Mutating a minibinder against a MerR family regulator

The target is a MerR family transcriptional regulator from the Terrabacteria group.

Target sequence: MLRIGEAARQAGVSPHALRYYESLGLIRCRRSGSGYRLYDRETLERVRFIRRAAQLGFTLEEIAQILQLRDEGRAPCSQVVAWLDEKIDHLNAQIRVLTGLRAELIALRSQAPAVPADPSGYSSGYCALLEGRAGPIPAAATRPSDHGRARSPSRAHPLRRRHGRQEGR

Starting binder sequence: MRERIRRAIRELAEQQGQGFDDLLSLFDYFVENAEDDGDPDEGFANFFRVFGEMYPHQAEELQRELRRAR

Computed backbone of the complex, before any changes:
């Protein structure tokens, strides 16, 4: 039986994490005659599992269900595999979206190799490259790329514009 | 401070969705619902400590978002 400081050190977490997991009902500990929390080795293994699963993106609800199955004497592996498949599918979908966005940005960048230093486009409107009006890029119509935020009010959906701050709201 | 961090977590949850709701629960535990009379900076320090232990990928994103909001 270990006190909270040593238990936390052996489990690789802070003592505050142990108290948090207990508050969620994910672990239980015993109390000494003096009132201190005491942790056994099985509880430390449970804490290590909770930490690892959280780091892999499992929600606290998913973690609680896995622990409940184990507490009922059931092997949770099929449920874990199902959730891993879902998380992998989600990540693959995000990778596809991000890969497509990167390809679009590369294509836009390749259309602007002669971007001029002339700032004449700043005072009259938006960047023609981003608005889709540029074929060969007119030297005077583009903005410097590090200005990537002057979006408002509707907050420009494709990605966002962000003006947003900002305001009032 | 509390509201700024809570808003940043909520915005990230809306944009990405990936476990940021659990981050709100963590923030509430250490900052909003903590036993009072403690040092407010201690609640934030404990939040960020446990946050980095449990959610290292989201912790990086939140810190980037908070730096932008400065």
């Amino acid at each position: 039986m270990l006190r909270i400081g040593e238990a936390a050190r052996q489990a690789g977490v802070s003592p505050h994490a142990l108290r948090y997991y207990e508050s969620l009902g994910l672990i239980r500990c015993r109390r000494s005659g003096s009132g201190y929390r005491l942790y056994d080795r099985e509880t430390l293994e449970r804490v290590r599992f909770i930490r690892r699963a959280a780091q892999l993106g499992f929600t606290l609800e998913e973690i609680a269900q896995i622990l409940q199955l184990r507490d009922e004497g059931r092997a949770p592996c099929s449920q874990v595999v199902a959730w891993l498949d879902e998380k992998i599918d989600h990540l693959n979908a995000q990778i596809r979206v991000l890969t497509g966005l990167r390809a679009e940005l590369i294509a836009l960048r390749s259309q602007a190799p002669a971007v001029p230093a002339d700032p004449s486009g700043y005072s009259s409107g938006y960047c023609a490259l981003l608005e889709g009006r540029a074929g060969p890029i007119p030297a005077a119509a583009t903005r410097p790329s590090d200005h990537g935020r002057a979006r408002s009010p509707s907050r420009a959906h494709p990605l966002r514009r962000r003006h947003g701050r900002q305001e009032g709201r | 401070m509390r509201e700024r961090i809570r808003r940043a977590i909520r915005e990230l949850a809306e944009q990405q969705g990936q476990g940021f709701d659990d981050l709100l629960s963590l923030f509430d535990y250490f900052v909003e619902n903590a036993e009072d009379d403690g040092d407010p900076d201690e609640g934030f320090a404990n939040f960020f400590r446990v946050f980095g232990e449990m959610y290292p990928h989201q912790a990086e994103e939140l810190q980037r978002e908070l730096r932008r909001a400065r």

All structures and outcomes here are computed predictions, and none comes from an experiment.

1. Mutating binder tyrosine 55 to phenylalanine ranks worse than the starting design, which remains the incumbent. Tyr55 sits in a loop and only grazes target Ala54 and Leu60, yet without its hydroxyl the binder cannot be placed with confidence. Such light contacts do not explain the loss.

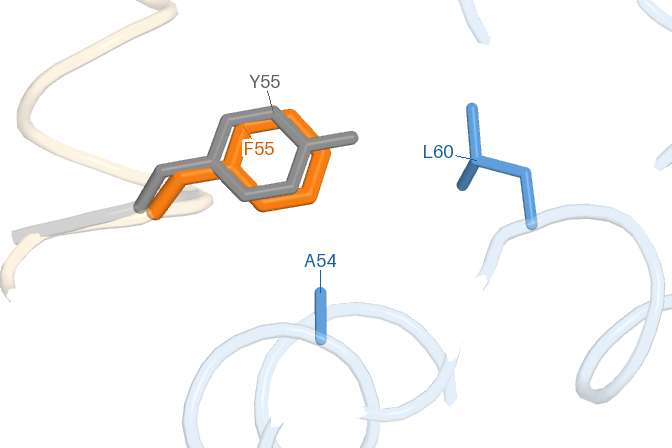
Binder tyrosine 55 (gray) to phenylalanine (orange), with target Ala54 and Leu60 (blue). Throughout, dashed lines are the polar contacts of just the one model drawn; the text goes by what most predictions agree on, which may be fewer bonds.

2. Changing tyrosine 29 to asparagine in binder helix 2 is predicted to weaken binding greatly. Tyr29 lies against target Tyr20 and Ser23, while the variant has no reliable pose. A short, polar amide probably cannot replace the broad packing surface of the ring.

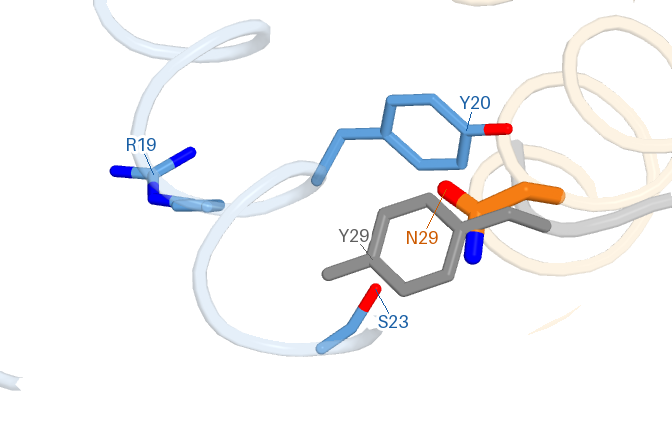
Binder tyrosine 29 to asparagine, with target Arg19, Tyr20 and Ser23.

3. Leucine 26 to phenylalanine and tyrosine 29 to glutamine, both in binder helix 2, together rank far worse. Both original side chains rest on target Tyr20, and the variant's placement is uncertain. Extra bulk at one position or a missing ring at the other could spoil the fit around that tyrosine.

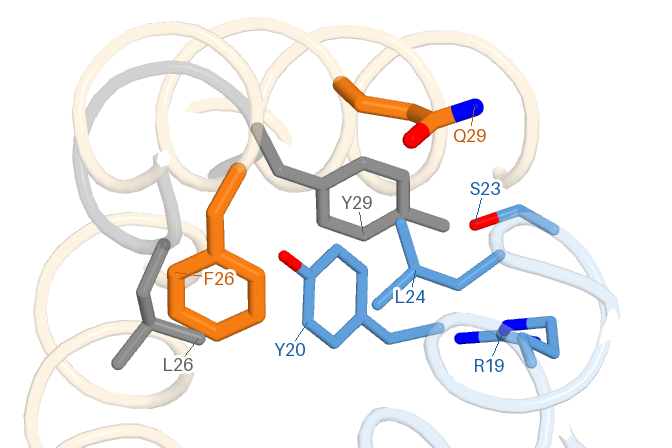
Binder leucine 26 to phenylalanine and tyrosine 29 to glutamine, with target Arg19, Tyr20, Ser23 and Leu24.

4. With tyrosine 29 to leucine and glutamate 53 to isoleucine, the binder underperforms badly in silico. Its Glu53, in helix 3, packs against target Val13 and Ser14 and hydrogen-bonds to that serine's side chain and backbone, while its own backbone bonds to target Gln55. Isoleucine's side chain cannot form hydrogen bonds, but losing the Tyr29 ring may also explain why no dependable pose emerges.

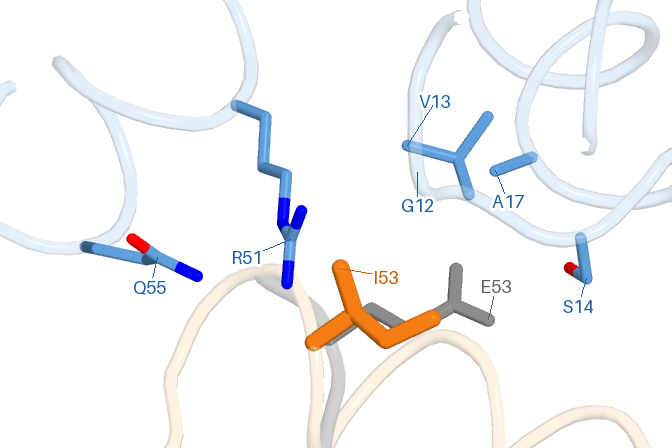
Binder glutamate 53 to isoleucine, laid onto the earlier pose, with target Val13, Ser14 and Gln55.

5. Pairing tyrosine 29 to tryptophan with methionine 54 to phenylalanine ranks far worse. Binder Met54, in helix 3, nestles against target Tyr20, Tyr21 and Ala54 and shares a backbone hydrogen bond with target Gln55. The variant does not dock convincingly. A rigid ring may fit less well than flexible methionine, or tryptophan may be too large beside target Tyr20 and Ser23.

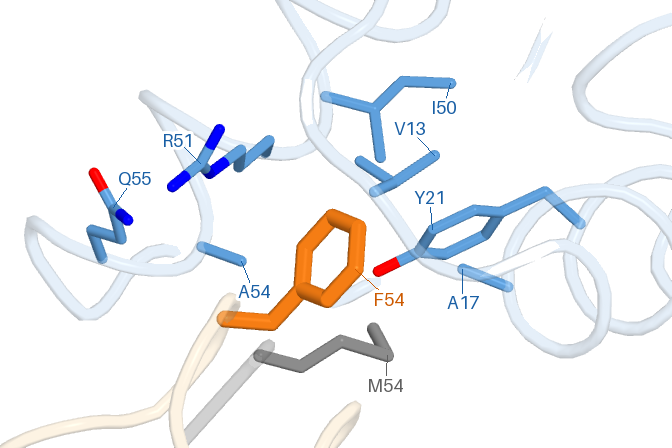
Binder methionine 54 to phenylalanine, with target Tyr21, Ala54 and Gln55.

6. Serine 25 to arginine, in binder helix 2, ranks better and gives a new incumbent. Ser25 only brushes target Tyr20, whereas Arg25 packs against target Leu24. The gain plausibly comes from added packing, since arginine's long aliphatic stem can lie along a leucine.

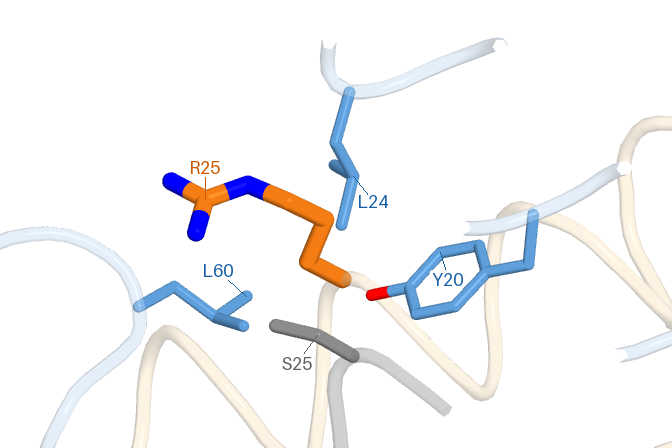
Binder serine 25 to arginine, with target Tyr20, Leu24 and Leu60.

7. Phenylalanine 27 to leucine in binder helix 2 and alanine 59 to leucine in helix 4 are jointly predicted to strengthen binding, and both carry forward. Neither position touches the target consistently before or after, and binder Phe30 loses its packing against target Tyr20. The contacts do not account for the gain, which might arise within the binder's own fold.

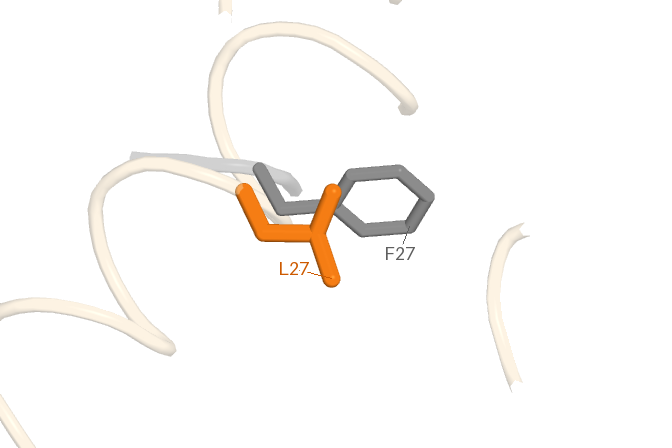
Binder phenylalanine 27 to leucine, with no target residue close enough to draw.

8. The combination of phenylalanine 30 to alanine and asparagine 46 to serine ranks far worse than the incumbent. Binder Phe30 (helix 2) and Asn46 (helix 3) both press against target His16, and Asn46 also hydrogen-bonds to it. With both shortened, the pose becomes unreliable, perhaps because the histidine is left uncovered. Neither mutation is isolated.

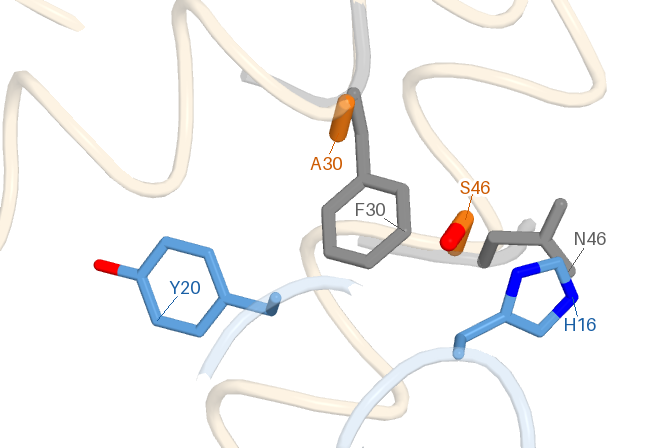
Binder phenylalanine 30 to alanine and asparagine 46 to serine, with target His16 and Tyr20.

9. Glutamine 18 to methionine, in a binder loop, leaves the ranking about the same and is not kept. Gln18 hydrogen-bonds to target His90 and Gln94 in the starting design, but has no lasting contact in the incumbent, and Met18 makes none either. Binder Phe30 regains its contact with target Tyr20, to no evident benefit.

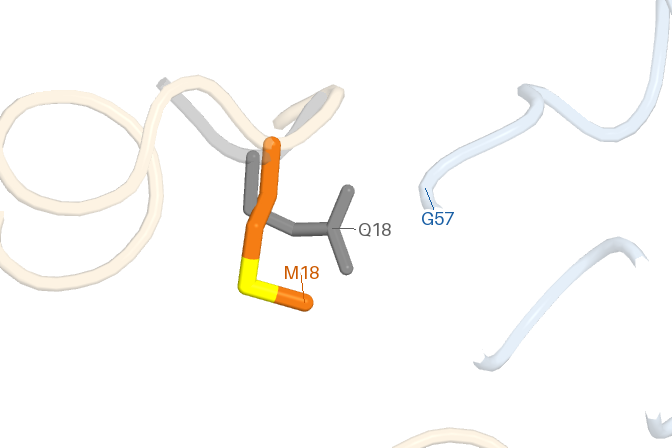
Binder glutamine 18 to methionine, with target Gly57.

10. Mutating glutamine 16 to threonine and aspartate 22 to serine is predicted to weaken binding sharply. Binder Gln16, in helix 1, merely skims target His90 and Gln94. Binder Asp22, in helix 2, sits against target Thr59 and Leu60 and hydrogen-bonds to the Leu60 backbone. The variant cannot be positioned reliably. Serine may be too short to keep that bond, though the threonine could contribute too.

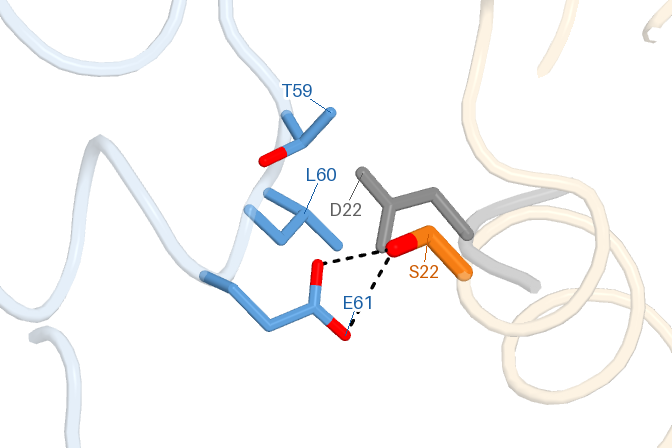
Binder aspartate 22 to serine, with target Thr59, Leu60 and Glu61.

11. Arginine 25 to threonine ranks about level with the incumbent, so the binder keeps Arg25. Threonine trades the contact with target Leu24 for packing against target Tyr20. This suggests that the position needs no positive charge, and that packing on either neighbor will serve.

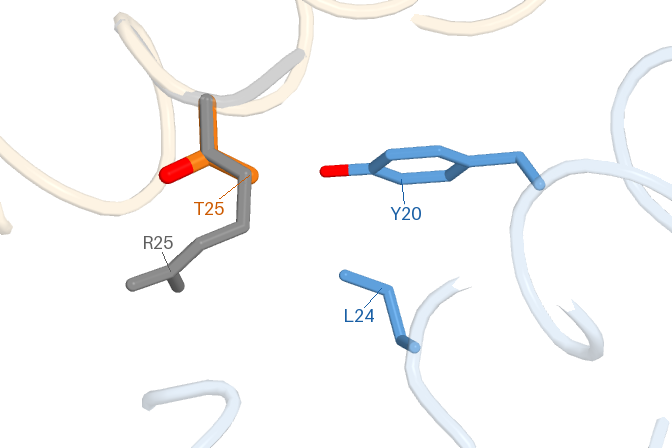
Binder arginine 25 to threonine, the old binder laid onto the new pose, with target Tyr20 and Leu24.

12. A binder carrying leucine 26 to tyrosine and methionine 54 to glutamate underperforms by a wide margin in silico. In the incumbent, Leu26 meets target Tyr20 through both packing and a backbone hydrogen bond, and Met54 touches the same tyrosine. The variant yields no trustworthy pose. Tyrosine may crowd the site, and glutamate would bring a charge to a largely nonpolar patch.

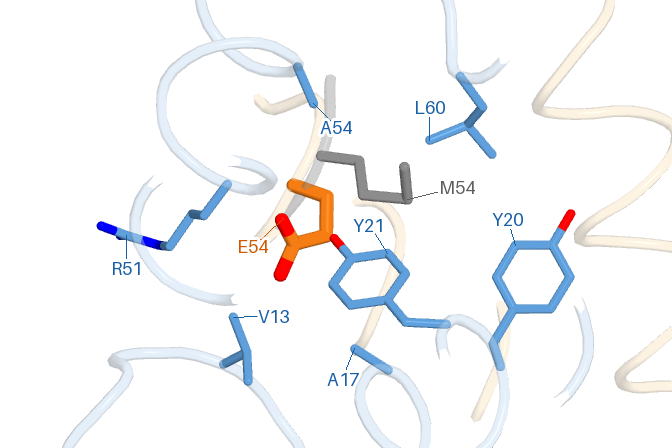
Binder methionine 54 to glutamate, with target Tyr20, Tyr21 and Ala54.

13. Asparagine 33 to glutamate with arginine 49 to isoleucine outperforms the incumbent in silico, and both are kept. In binder helix 2, Asn33 has no stable partner on the target, whereas Glu33 forms a salt bridge with target Arg19. In helix 3, Arg49 packs against target Ser14, which Ile49 hardly reaches. The new charge pair is a plausible cause, but neither mutation is tested alone.

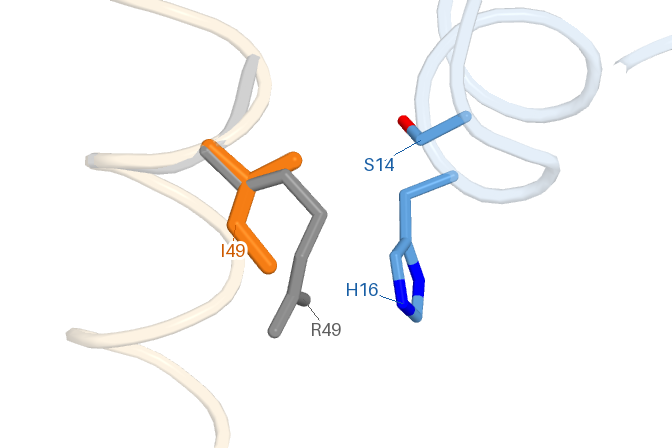
Binder arginine 49 to isoleucine, with target Ser14 and His16.

14. Glycine 19 to asparagine and aspartate 36 to glutamate make little difference to the ranking, and the incumbent stays. Asn19, in a binder loop, gains a contact with target Thr59 that glycine lacks, while position 36 in helix 2 holds no steady contact with either side chain. The pose shifts without a predicted advantage.

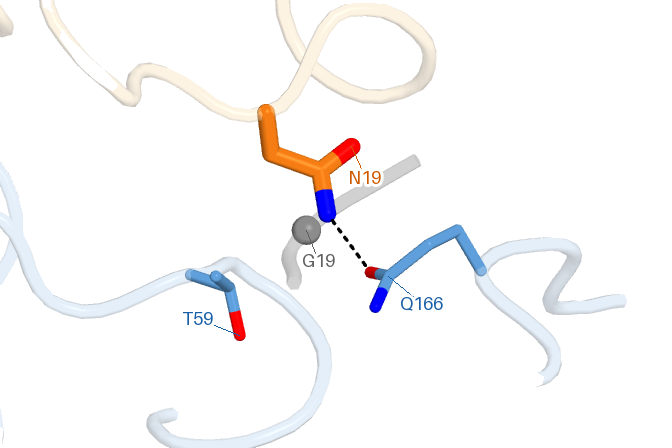
Binder glycine 19 to asparagine, with target Thr59 and Gln166.

15. Glutamate 14 to histidine plus methionine 54 to tyrosine ranks far worse. Binder Glu14, in helix 1, only grazes target Arg169, whereas Met54 is closely engaged with target Tyr20, Tyr21 and Ala54. The variant's docking is uncertain. A bulky ring at position 54 is the likelier cause, although the histidine cannot be excluded.

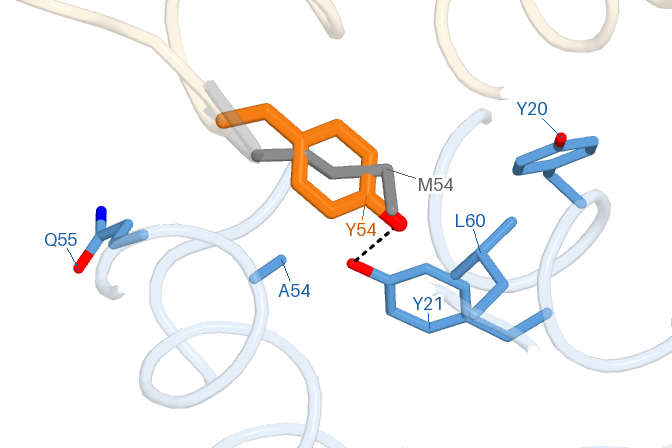
Binder methionine 54 to tyrosine, with target Tyr20, Tyr21 and Ala54.

16. With glycine 19 to asparagine and arginine 70 to alanine, predicted binding is essentially unchanged, and neither is adopted. Binder Asn19 again picks up target Thr59, and the binder's last residue makes no persistent contact in either form. The added loop contact appears to be worth little.

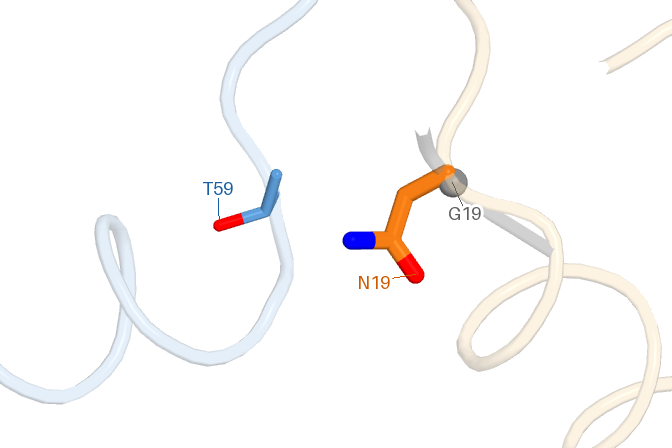
Binder glycine 19 to asparagine, with target Thr59.

17. Alanine 34 to glycine in binder helix 2 and glutamate 60 to alanine in helix 4 roughly tie with the incumbent, which stays. The pose moves, but neither position engages the target steadily before or after, consistent with the neutral result.

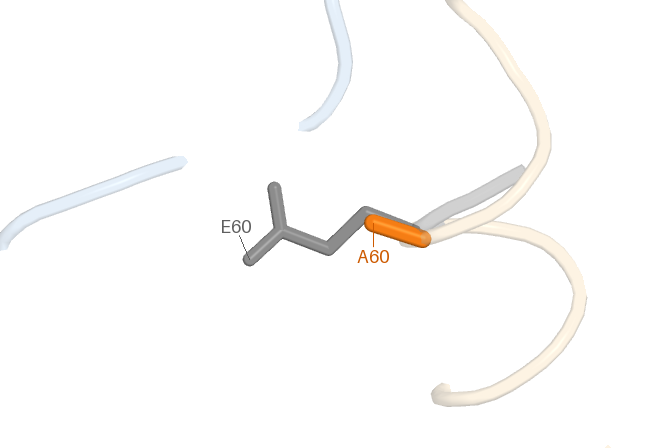
Binder glutamate 60 to alanine, the old binder laid onto the new pose, with no target residue close enough to draw.

18. Mutating glutamate 11 to valine in binder helix 1 has no appreciable effect on rank and is not carried forward. Neither side chain keeps a contact with the target, which probably explains why removing the charge matters so little.

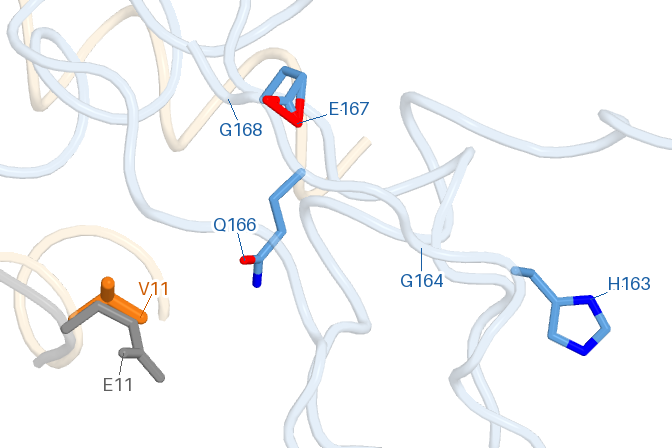
Binder glutamate 11 to valine, with target His163, Gln166 and Glu167.

The best design is the incumbent from trial 13, which ranks far better than the start and has a confidently predicted interface. It carries serine 25 to arginine, phenylalanine 27 to leucine, asparagine 33 to glutamate, arginine 49 to isoleucine and alanine 59 to leucine.

Final binder sequence: MRERIRRAIRELAEQQGQGFDDLLRLLDYFVEEAEDDGDPDEGFANFFIVFGEMYPHQLEELQRELRRAR

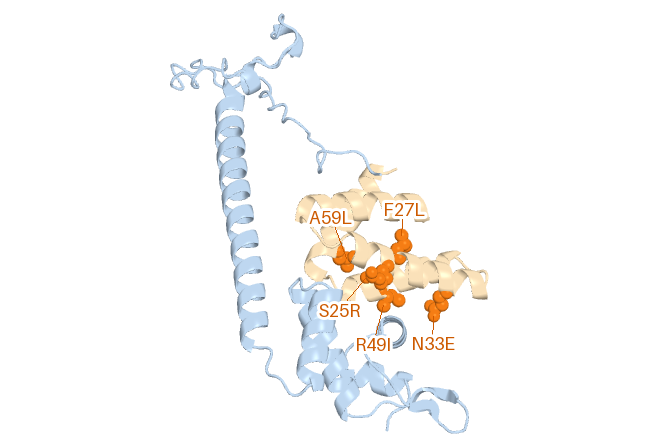
The final complex, with the target pale blue, the binder pale orange and side chains that differ from the start as orange spheres.

The predictions favor a binder whose helices 2 and 3 surround target Tyr20 and His16. Binder Leu26, Tyr29, Phe30 and Met54 supply nonpolar and aromatic surfaces for the tyrosine, while Phe30, Val50 and the hydrogen-bonding Asn46 cover the histidine. The evidence is most direct for Tyr29, whose replacement by asparagine alone is very costly. Flexible methionine appears preferred at position 54, though every replacement comes with a second mutation.

Around this center, the favored design has acidic side chains with specific partners: binder Asp22 for the target Leu60 backbone, Glu53 for target Ser14, and Glu33, introduced alongside Ile49, for target Arg19. Binder Pro56 rests on target Gln55. Binder position 25 suits a side chain that can pack, either arginine or threonine, and the Leu27 and Leu59 pair helps without steady target contact.

The predictions argue against removing the binder's Tyr55 hydroxyl or shrinking both Phe30 and Asn46. Paired mutations also caution, less conclusively, against rings at binder positions 26 and 54, a negative charge at 54, and the loss of Asp22 or Glu53. The changes tried at binder positions 11, 18, 19, 34, 36, 60 and 70 are tolerated but bring no predicted gain.